Client: Which surface of the target, Arabidopsis protein DJ-1 homolog C (DJ1C), does my antibody Fv cover?

The target is: KKVLVPIGYGTEEIEAVVLVDVLRRAGADVTVASVEQKLEVEGSSGTRLLADVLISKCADQVYDLVALPGGMPGAVRLRDCEILEKIMKRQAEDKRLYGAISMAPAITLLPWGLLTRKRTTGHPAFFGKLPTFWAVKTNIQISGELTTSRGPGTSFQFALSLAEQLF

The starting design is: VH: EVQLVQSGAEVKKPGASVKVSCKASGYTFTSYYIHWVRQAPGQGLEWIGGIDPSSGQTFYRRKFQGRVTMTADTSTSTVYMELSSLRSEDTAVYYCAREPVYSSGWDYWGQGTLVTVSS VL: DVQVTQSPSSLSASVGDRVTITCRSSESLLKKSGKTYLSWYLHKPGKAPQLLIYEVSNRFSGVPDRFSGSGSGTDFTLTISSLQPEDFATYYCQQYYETPWTFGQGTKVEIK

Backbone model:
Amino acid sequence: KKVLVPIGYGTEEIEAVVLVDVLRRAGADVTVASVEQKLEVEGSSGTRLLADVLISKCADQVYDLVALPGGMPGAVRLRDCEILEKIMKRQAEDKRLYGAISMAPAITLLPWGLLTRKRTTGHPAFFGKLPTFWAVKTNIQISGELTTSRGPGTSFQFALSLAEQLF
Amino acid sequence: EVQLVQSGAEVKKPGASVKVSCKASGYTFTSYYIHWVRQAPGQGLEWIGGIDPSSGQTFYRRKFQGRVTMTADTSTSTVYMELSSLRSEDTAVYYCAREPVYSSGWDYWGQGTLVTVSS
Amino acid sequence: DVQVTQSPSSLSASVGDRVTITCRSSESLLKKSGKTYLSWYLHKPGKAPQLLIYEVSNRFSGVPDRFSGSGSGTDFTLTISSLQPEDFATYYCQQYYETPWTFGQGTKVEIK
């Protein structure tokens, strides 16, 4: 099973690292891709993270799962990456699994139109930006191919839910 | 001196697999990506995929995903490309090429390996 | 997929001539970083391809000054200012903006 976890400047370290570690332990082939110009990026709390590749190398690859960590400005950096937007729209169009935690549902997925008629949760501070009828306050929310979660404190639950859906 | 030396020509029947090697020397093997490109007779260049030898991470062209496998052996500084379920249209010269991590083009290429798929 | 298309497919020229090859991409190759991801390669039969130009206009180490690249966005040009006998080859442009990396169909340059 192939998994993409994109990261950028200001990515939430807990959310990113827990995703990668849990999914790799479950047996997934996880690619960490930088949306920046460099493989080394600084997370939201100052941790230096080293990606496997730049996102440009991931554009044509088919992934069984694409999972987005949150963080500020991490979620914005992901939103503004045109290549990642293409990957995610194709992921959704092909009805393959994708996920977003914390700030990523509201900041990253919503502008891309990927929350339309999807029950979603997200970071409490950004919950009000989610579509009112479809927003829910669960720790984990699965809506078809989309899985969403709330923040660093739900990172393990989020990653384990995605692993269960992959295997 | 940077060199990428590939294995010799192969003749295969449809449905078989082929494994082409690319041995690197003259540089730090794990500091560069290796790409595979092919050229069918009378045609242009077609990218197949690539690998990061330091981690084994691969990135394949969608067209080849499912039938191509790339691996790296850091002890011999060698990359392998295996293409399965061969068809006559896979007849081509296959090249490996080195890419710097923060790409400034693919600066060194192997000499090419002719793979012929015929009945 | 980002496609790149070359023109012409072939040409004949004399030693000393100025040769111009064009490459057009289906999408802009300019990233927000300000960098544009187009390269040019030279390929002779029986030999490995050779990098000439990267990032539109940067000559690779050891490439003669007669080779130059220019362009922006979607339109790019390789120029050989004074064709030499060793310049007989097929020339390819390549985009490396995003995968799949794609090459132009090639331009064969023949010396009269």

Consultant: It covers the stretch from Asp52 to Val62, a helical face from Asp80 to Arg90, and nearby residues including Thr31, Gln37 and Leu39. All structures and outcomes here are computed predictions about the interface, not measurements. HC and LC mark the binder's heavy and light chains, each numbered sequentially. The template is the best design so far.

Client: Rate HC tyrosine 33 to valine plus LC glutamate 98 to isoleucine as positive, negative, or null for affinity.

Consultant: Strongly negative, by prediction. In the template, HC Tyr33 rests against target Lys57, while LC Glu98 touches target Ala59 and Ile83 and forms a salt bridge with Lys86. The mutant has no reliable placement. Losing either the ring or the charge could be responsible.

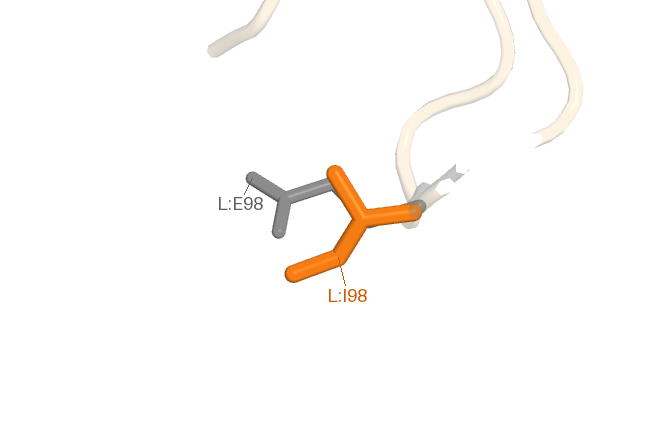
LC glutamate 98 to isoleucine, with the old binder overlaid on the new pose, shows the old side chain gray and the new orange, with no target residue (otherwise blue) close enough to draw. Here and below, any dashes link polar atoms that lie close in one sampled model; some don't hold up in repeat predictions, and the text doesn't count them.

Client: Before I order HC phenylalanine 59 to leucine with LC lysine 31 to tryptophan, does the pair hurt binding?

Consultant: Yes, predicted binding suffers badly. HC Phe59 lies against target Val53 and Lys57, and LC Lys31 only grazes target Ser56 and Ile83. The mutant's position is uncertain, so lost aromatic packing and added bulk both remain possible causes.

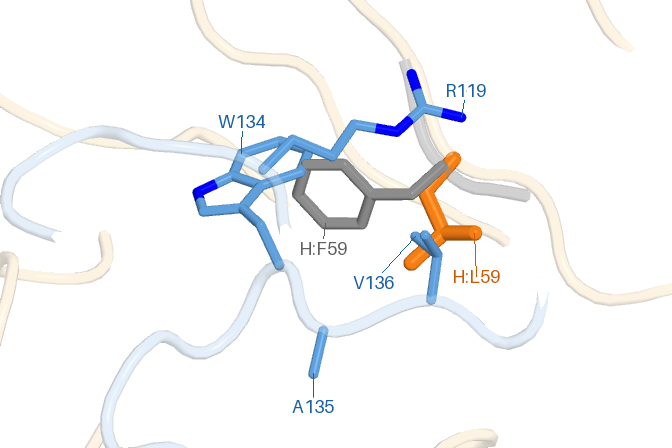
HC phenylalanine 59 to leucine, with the old binder overlaid on the new pose, appears beside target Arg119, Trp134, Ala135 and Val136.

Client: What verdict would you give HC threonine 58 to glutamate with LC lysine 31 to histidine?

Consultant: Unfavourable; modelled binding drops sharply. HC Thr58 merely brushes target Lys2 and Gln61, and LC Lys31 is similarly peripheral. The mutant has no dependable pose, which these light contacts don't explain.

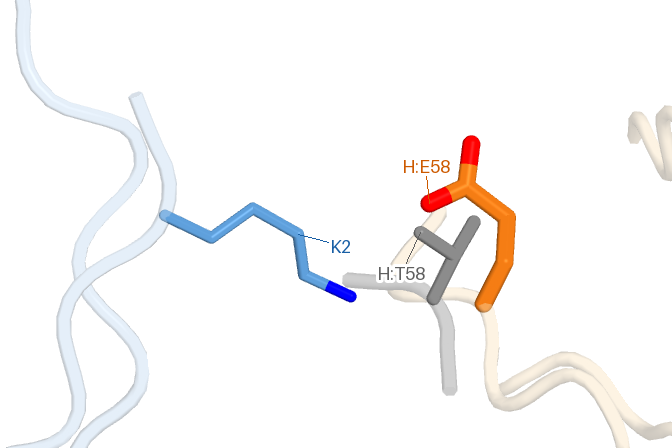
HC threonine 58 to glutamate is shown with target Lys2.

Client: I'm curious whether HC serine 103 to aspartate with LC lysine 31 to arginine holds the target more firmly than the template does.

Consultant: Yes, more firmly in the prediction, so this mutant becomes the template. HC Ser103, in CDR-H3, has no steady partner, whereas aspartate hydrogen-bonds to target Ser56 and pairs with the positive charge of Lys57. LC Arg31 still just grazes target Ser56 and Ile83. Elsewhere, LC Lys32 gains a salt bridge to target Asp80 and LC Lys35 a hydrogen bond to target Gln37, while a few HC contacts disappear. This pair alone can't assign the credit.

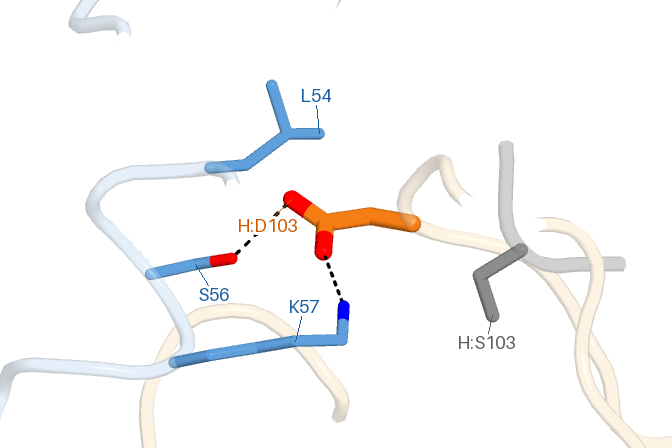
HC serine 103 to aspartate is shown with target Leu54, Ser56 and Lys57.

Client: Is LC tryptophan 101 to leucine positive, negative, or null?

Consultant: Very negative, the prediction says. LC Trp101, in CDR-L3, presses against target Ser56 and Lys57, and with leucine no convincing complex emerges. A smaller, branched side chain probably can't replace the ring's flat surface.

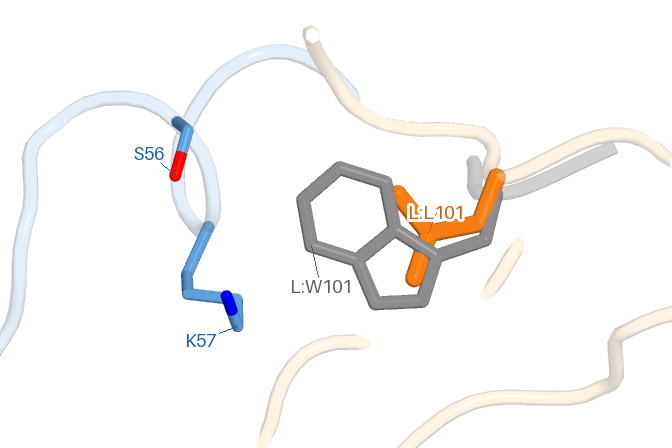
LC tryptophan 101 to leucine is shown with target Ser56 and Lys57.

Client: Before they go on the order sheet, do LC arginine 31 to lysine and LC tyrosine 97 to tryptophan together hurt binding?

Consultant: Yes, binding is expected to suffer greatly. LC Tyr97 sits against target Ile83, which LC Arg31 also skims. The mutant can't be placed reliably. The larger ring may fit poorly, or the arginine may matter.

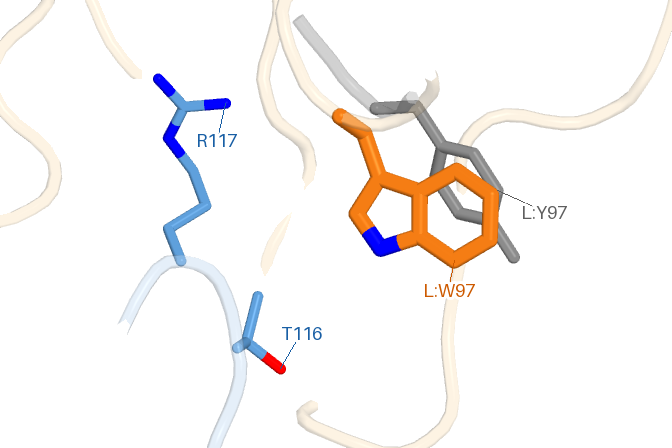
LC tyrosine 97 to tryptophan, with the old binder overlaid on the new pose, appears beside target Thr116 and Arg117.

Client: What's your verdict on LC tryptophan 101 to tyrosine?

Consultant: Favourable; predicted binding goes up, and the change joins the template. Tyrosine keeps tryptophan's packing against target Lys57 and adds a hydrogen bond to it. Given the leucine result, I infer that this position suits a ring along the lysine, helped by a polar hydroxyl.

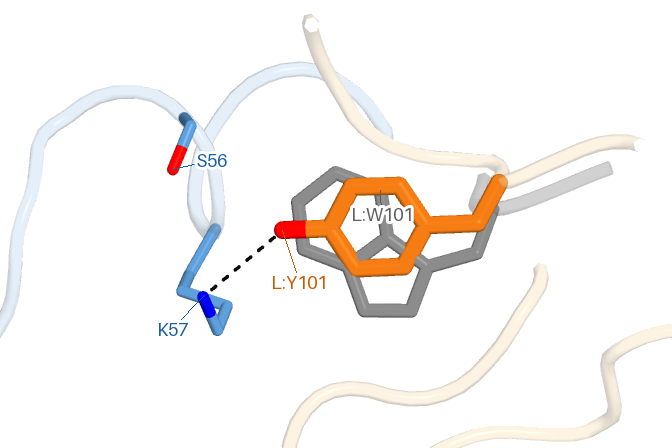
LC tryptophan 101 to tyrosine is shown with target Ser56 and Lys57.

Client: Does LC lysine 32 to tyrosine leave the target bound more firmly?

Consultant: No, far less firmly, as modelled. LC Lys32, in CDR-L1, lies against target Asp80 and Glu82, forming a salt bridge with the former. The mutant finds no trustworthy pose, perhaps because a rigid ring fits this acidic patch poorly.

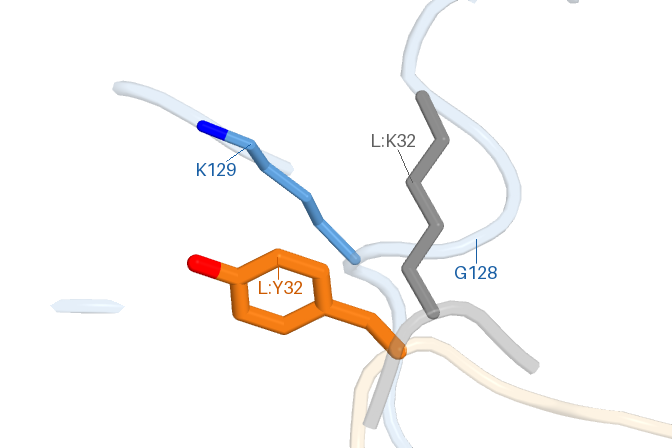
LC lysine 32 to tyrosine, with the old binder overlaid on the new pose, appears beside target Gly128 and Lys129.

Client: How would you rate LC lysine 32 to asparagine for affinity?

Consultant: Null, most likely; predicted binding is about level, and the template keeps lysine. Asparagine trades the salt bridge for a hydrogen bond to the backbone of target Asp80, while target Gln37 switches from LC Lys35 to LC Ser33 and Tyr37. The charge thus seems dispensable, pointing to bulk or shape as tyrosine's problem.

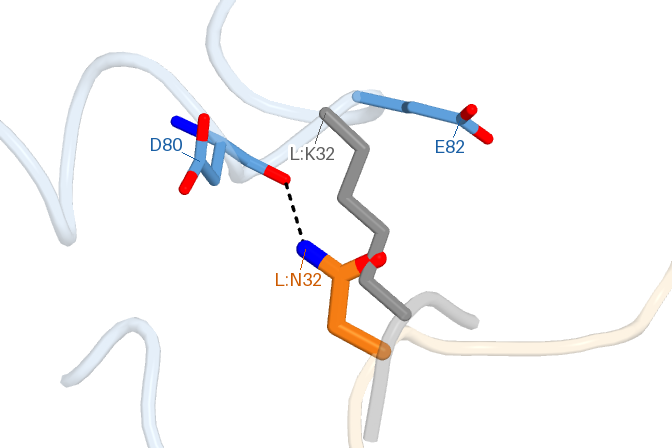
LC lysine 32 to asparagine is shown with target Asp80 and Glu82.

Client: Before I order HC glutamine 57 to glutamate, does it hurt binding?

Consultant: No, it's actually predicted to help, and it enters the template. HC Gln57, in CDR-H2, hardly reaches target Thr31 and Asp52. Glutamate hydrogen-bonds to that threonine and settles against both residues and target Val53. HC Tyr33 also gains contacts with target Leu54, and HC His35 with target Lys57. The closer fit apparently outweighs repulsion from target Asp52.

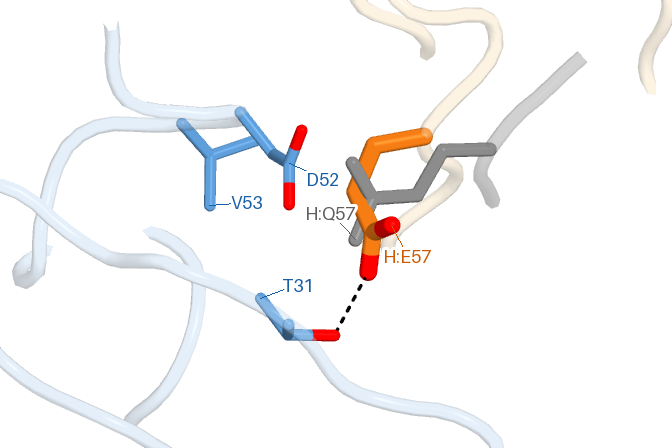
HC glutamine 57 to glutamate is shown with target Thr31, Asp52 and Val53.

Client: What verdict does LC lysine 35 to methionine get?

Consultant: Unfavourable; computed binding falls steeply. In this template LC Lys35 only brushes target Gln37, yet the mutant has no credible placement. Methionine removes the charged tip, but so faint a contact doesn't account for the loss.

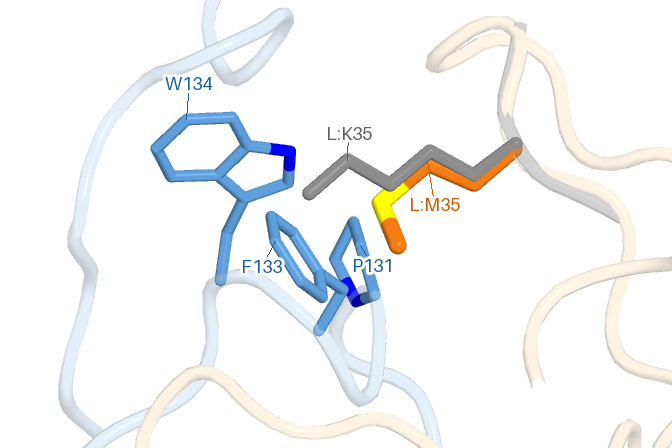
LC lysine 35 to methionine, with the old binder overlaid on the new pose, appears beside target Pro131, Phe133 and Trp134.

Client: I'd appreciate your insight on whether LC arginine 31 to lysine, alone, gives a firmer hold.

Consultant: No, a much weaker one is predicted. LC Arg31 skims target Ser56, Glu82 and Ile83, and with lysine the pose becomes uncertain. Both are positive, so arginine's broad guanidinium group may matter, though the contacts don't show how. This change could also explain the earlier mutant containing LC Trp97.

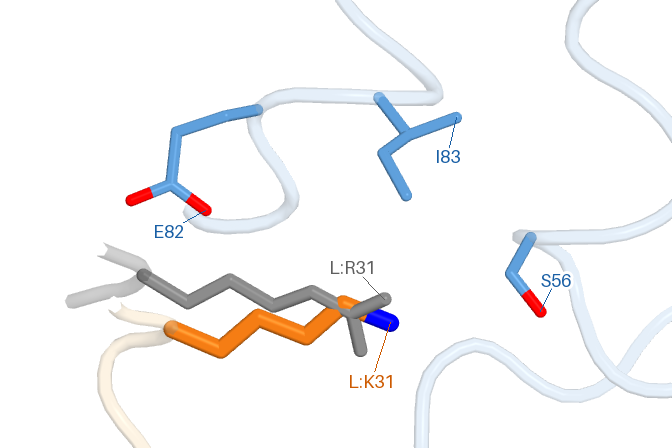
LC arginine 31 to lysine is shown with target Ser56, Glu82 and Ile83.

Client: Rate HC aspartate 52 to asparagine as positive, negative, or null.

Consultant: Positive, by prediction, and the template takes it. HC Asp52 makes only glancing contact with target Leu39, Asp52 and Val53, whereas asparagine hydrogen-bonds to the backbone of target Asp52. Some packing by HC Tyr33 and His35 is lost. The neutral amide supplies a hydrogen-bond donor and plausibly eases repulsion among neighbouring acids.

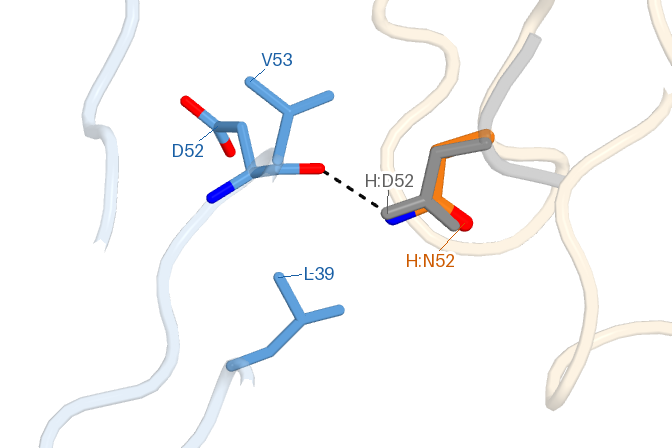
HC aspartate 52 to asparagine is shown with target Leu39, Asp52 and Val53.

Client: Before I put HC valine 101 to tryptophan on the order sheet, does it hurt?

Consultant: Yes, modelled binding suffers slightly, so valine stays. Both side chains rest on target Leu39, and the extra bulk seems to buy nothing.

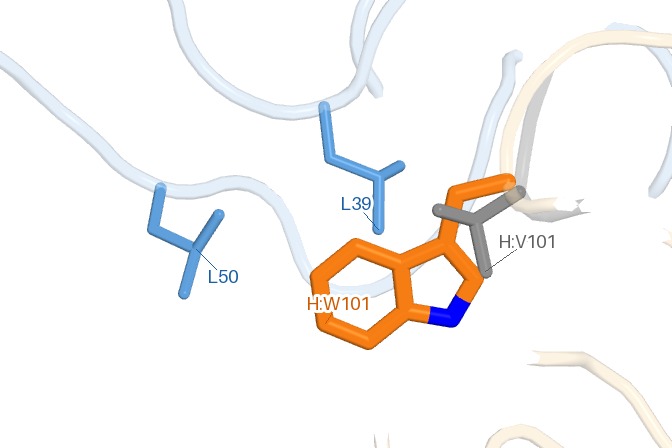
HC valine 101 to tryptophan is shown with target Leu39 and Leu50.

Client: Which mutant ranks highest overall?

Consultant: The one carrying HC Asn52, Glu57 and Asp103 with LC Arg31 and Tyr101. It ranks far above the start, with a confidently predicted interface.

Its sequence is: VH: EVQLVQSGAEVKKPGASVKVSCKASGYTFTSYYIHWVRQAPGQGLEWIGGINPSSGETFYRRKFQGRVTMTADTSTSTVYMELSSLRSEDTAVYYCAREPVYDSGWDYWGQGTLVTVSS VL: DVQVTQSPSSLSASVGDRVTITCRSSESLLRKSGKTYLSWYLHKPGKAPQLLIYEVSNRFSGVPDRFSGSGSGTDFTLTISSLQPEDFATYYCQQYYETPYTFGQGTKVEIK

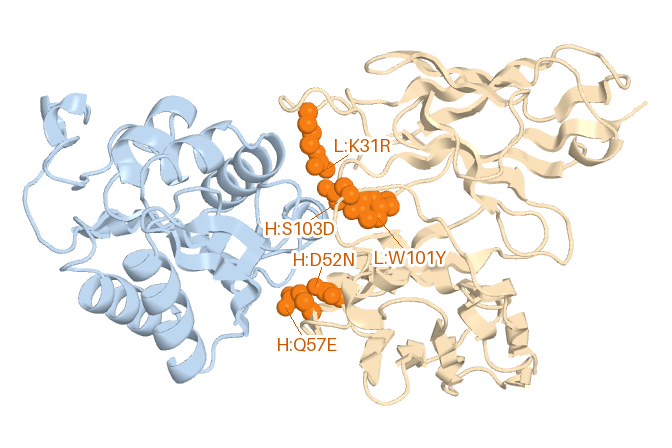
The whole final complex shows the target pale blue, the binder pale orange, and side chains differing from the start as orange spheres.

Client: So what does this target want from a binder?

Consultant: The predictions favour surrounding target Lys57 with rings (HC Tyr33, HC Phe59, LC Tyr101) and acids (HC Glu99, HC Asp103), while LC Thr99 hydrogen-bonds to the nearby backbone. Around target Thr31 and Asp52, they favour glutamate at HC 57 and a neutral amide at HC 52. On the helical face, LC Glu27 and Glu98 pair with target Lys86, LC Tyr97 covers target Ile83, and either lysine or asparagine at LC 32 suits target Asp80.

They also favour keeping LC Arg31 and Lys35, despite their sparse contacts. They argue against leucine at LC 101, tyrosine at LC 32 and, more mildly, tryptophan at HC 101.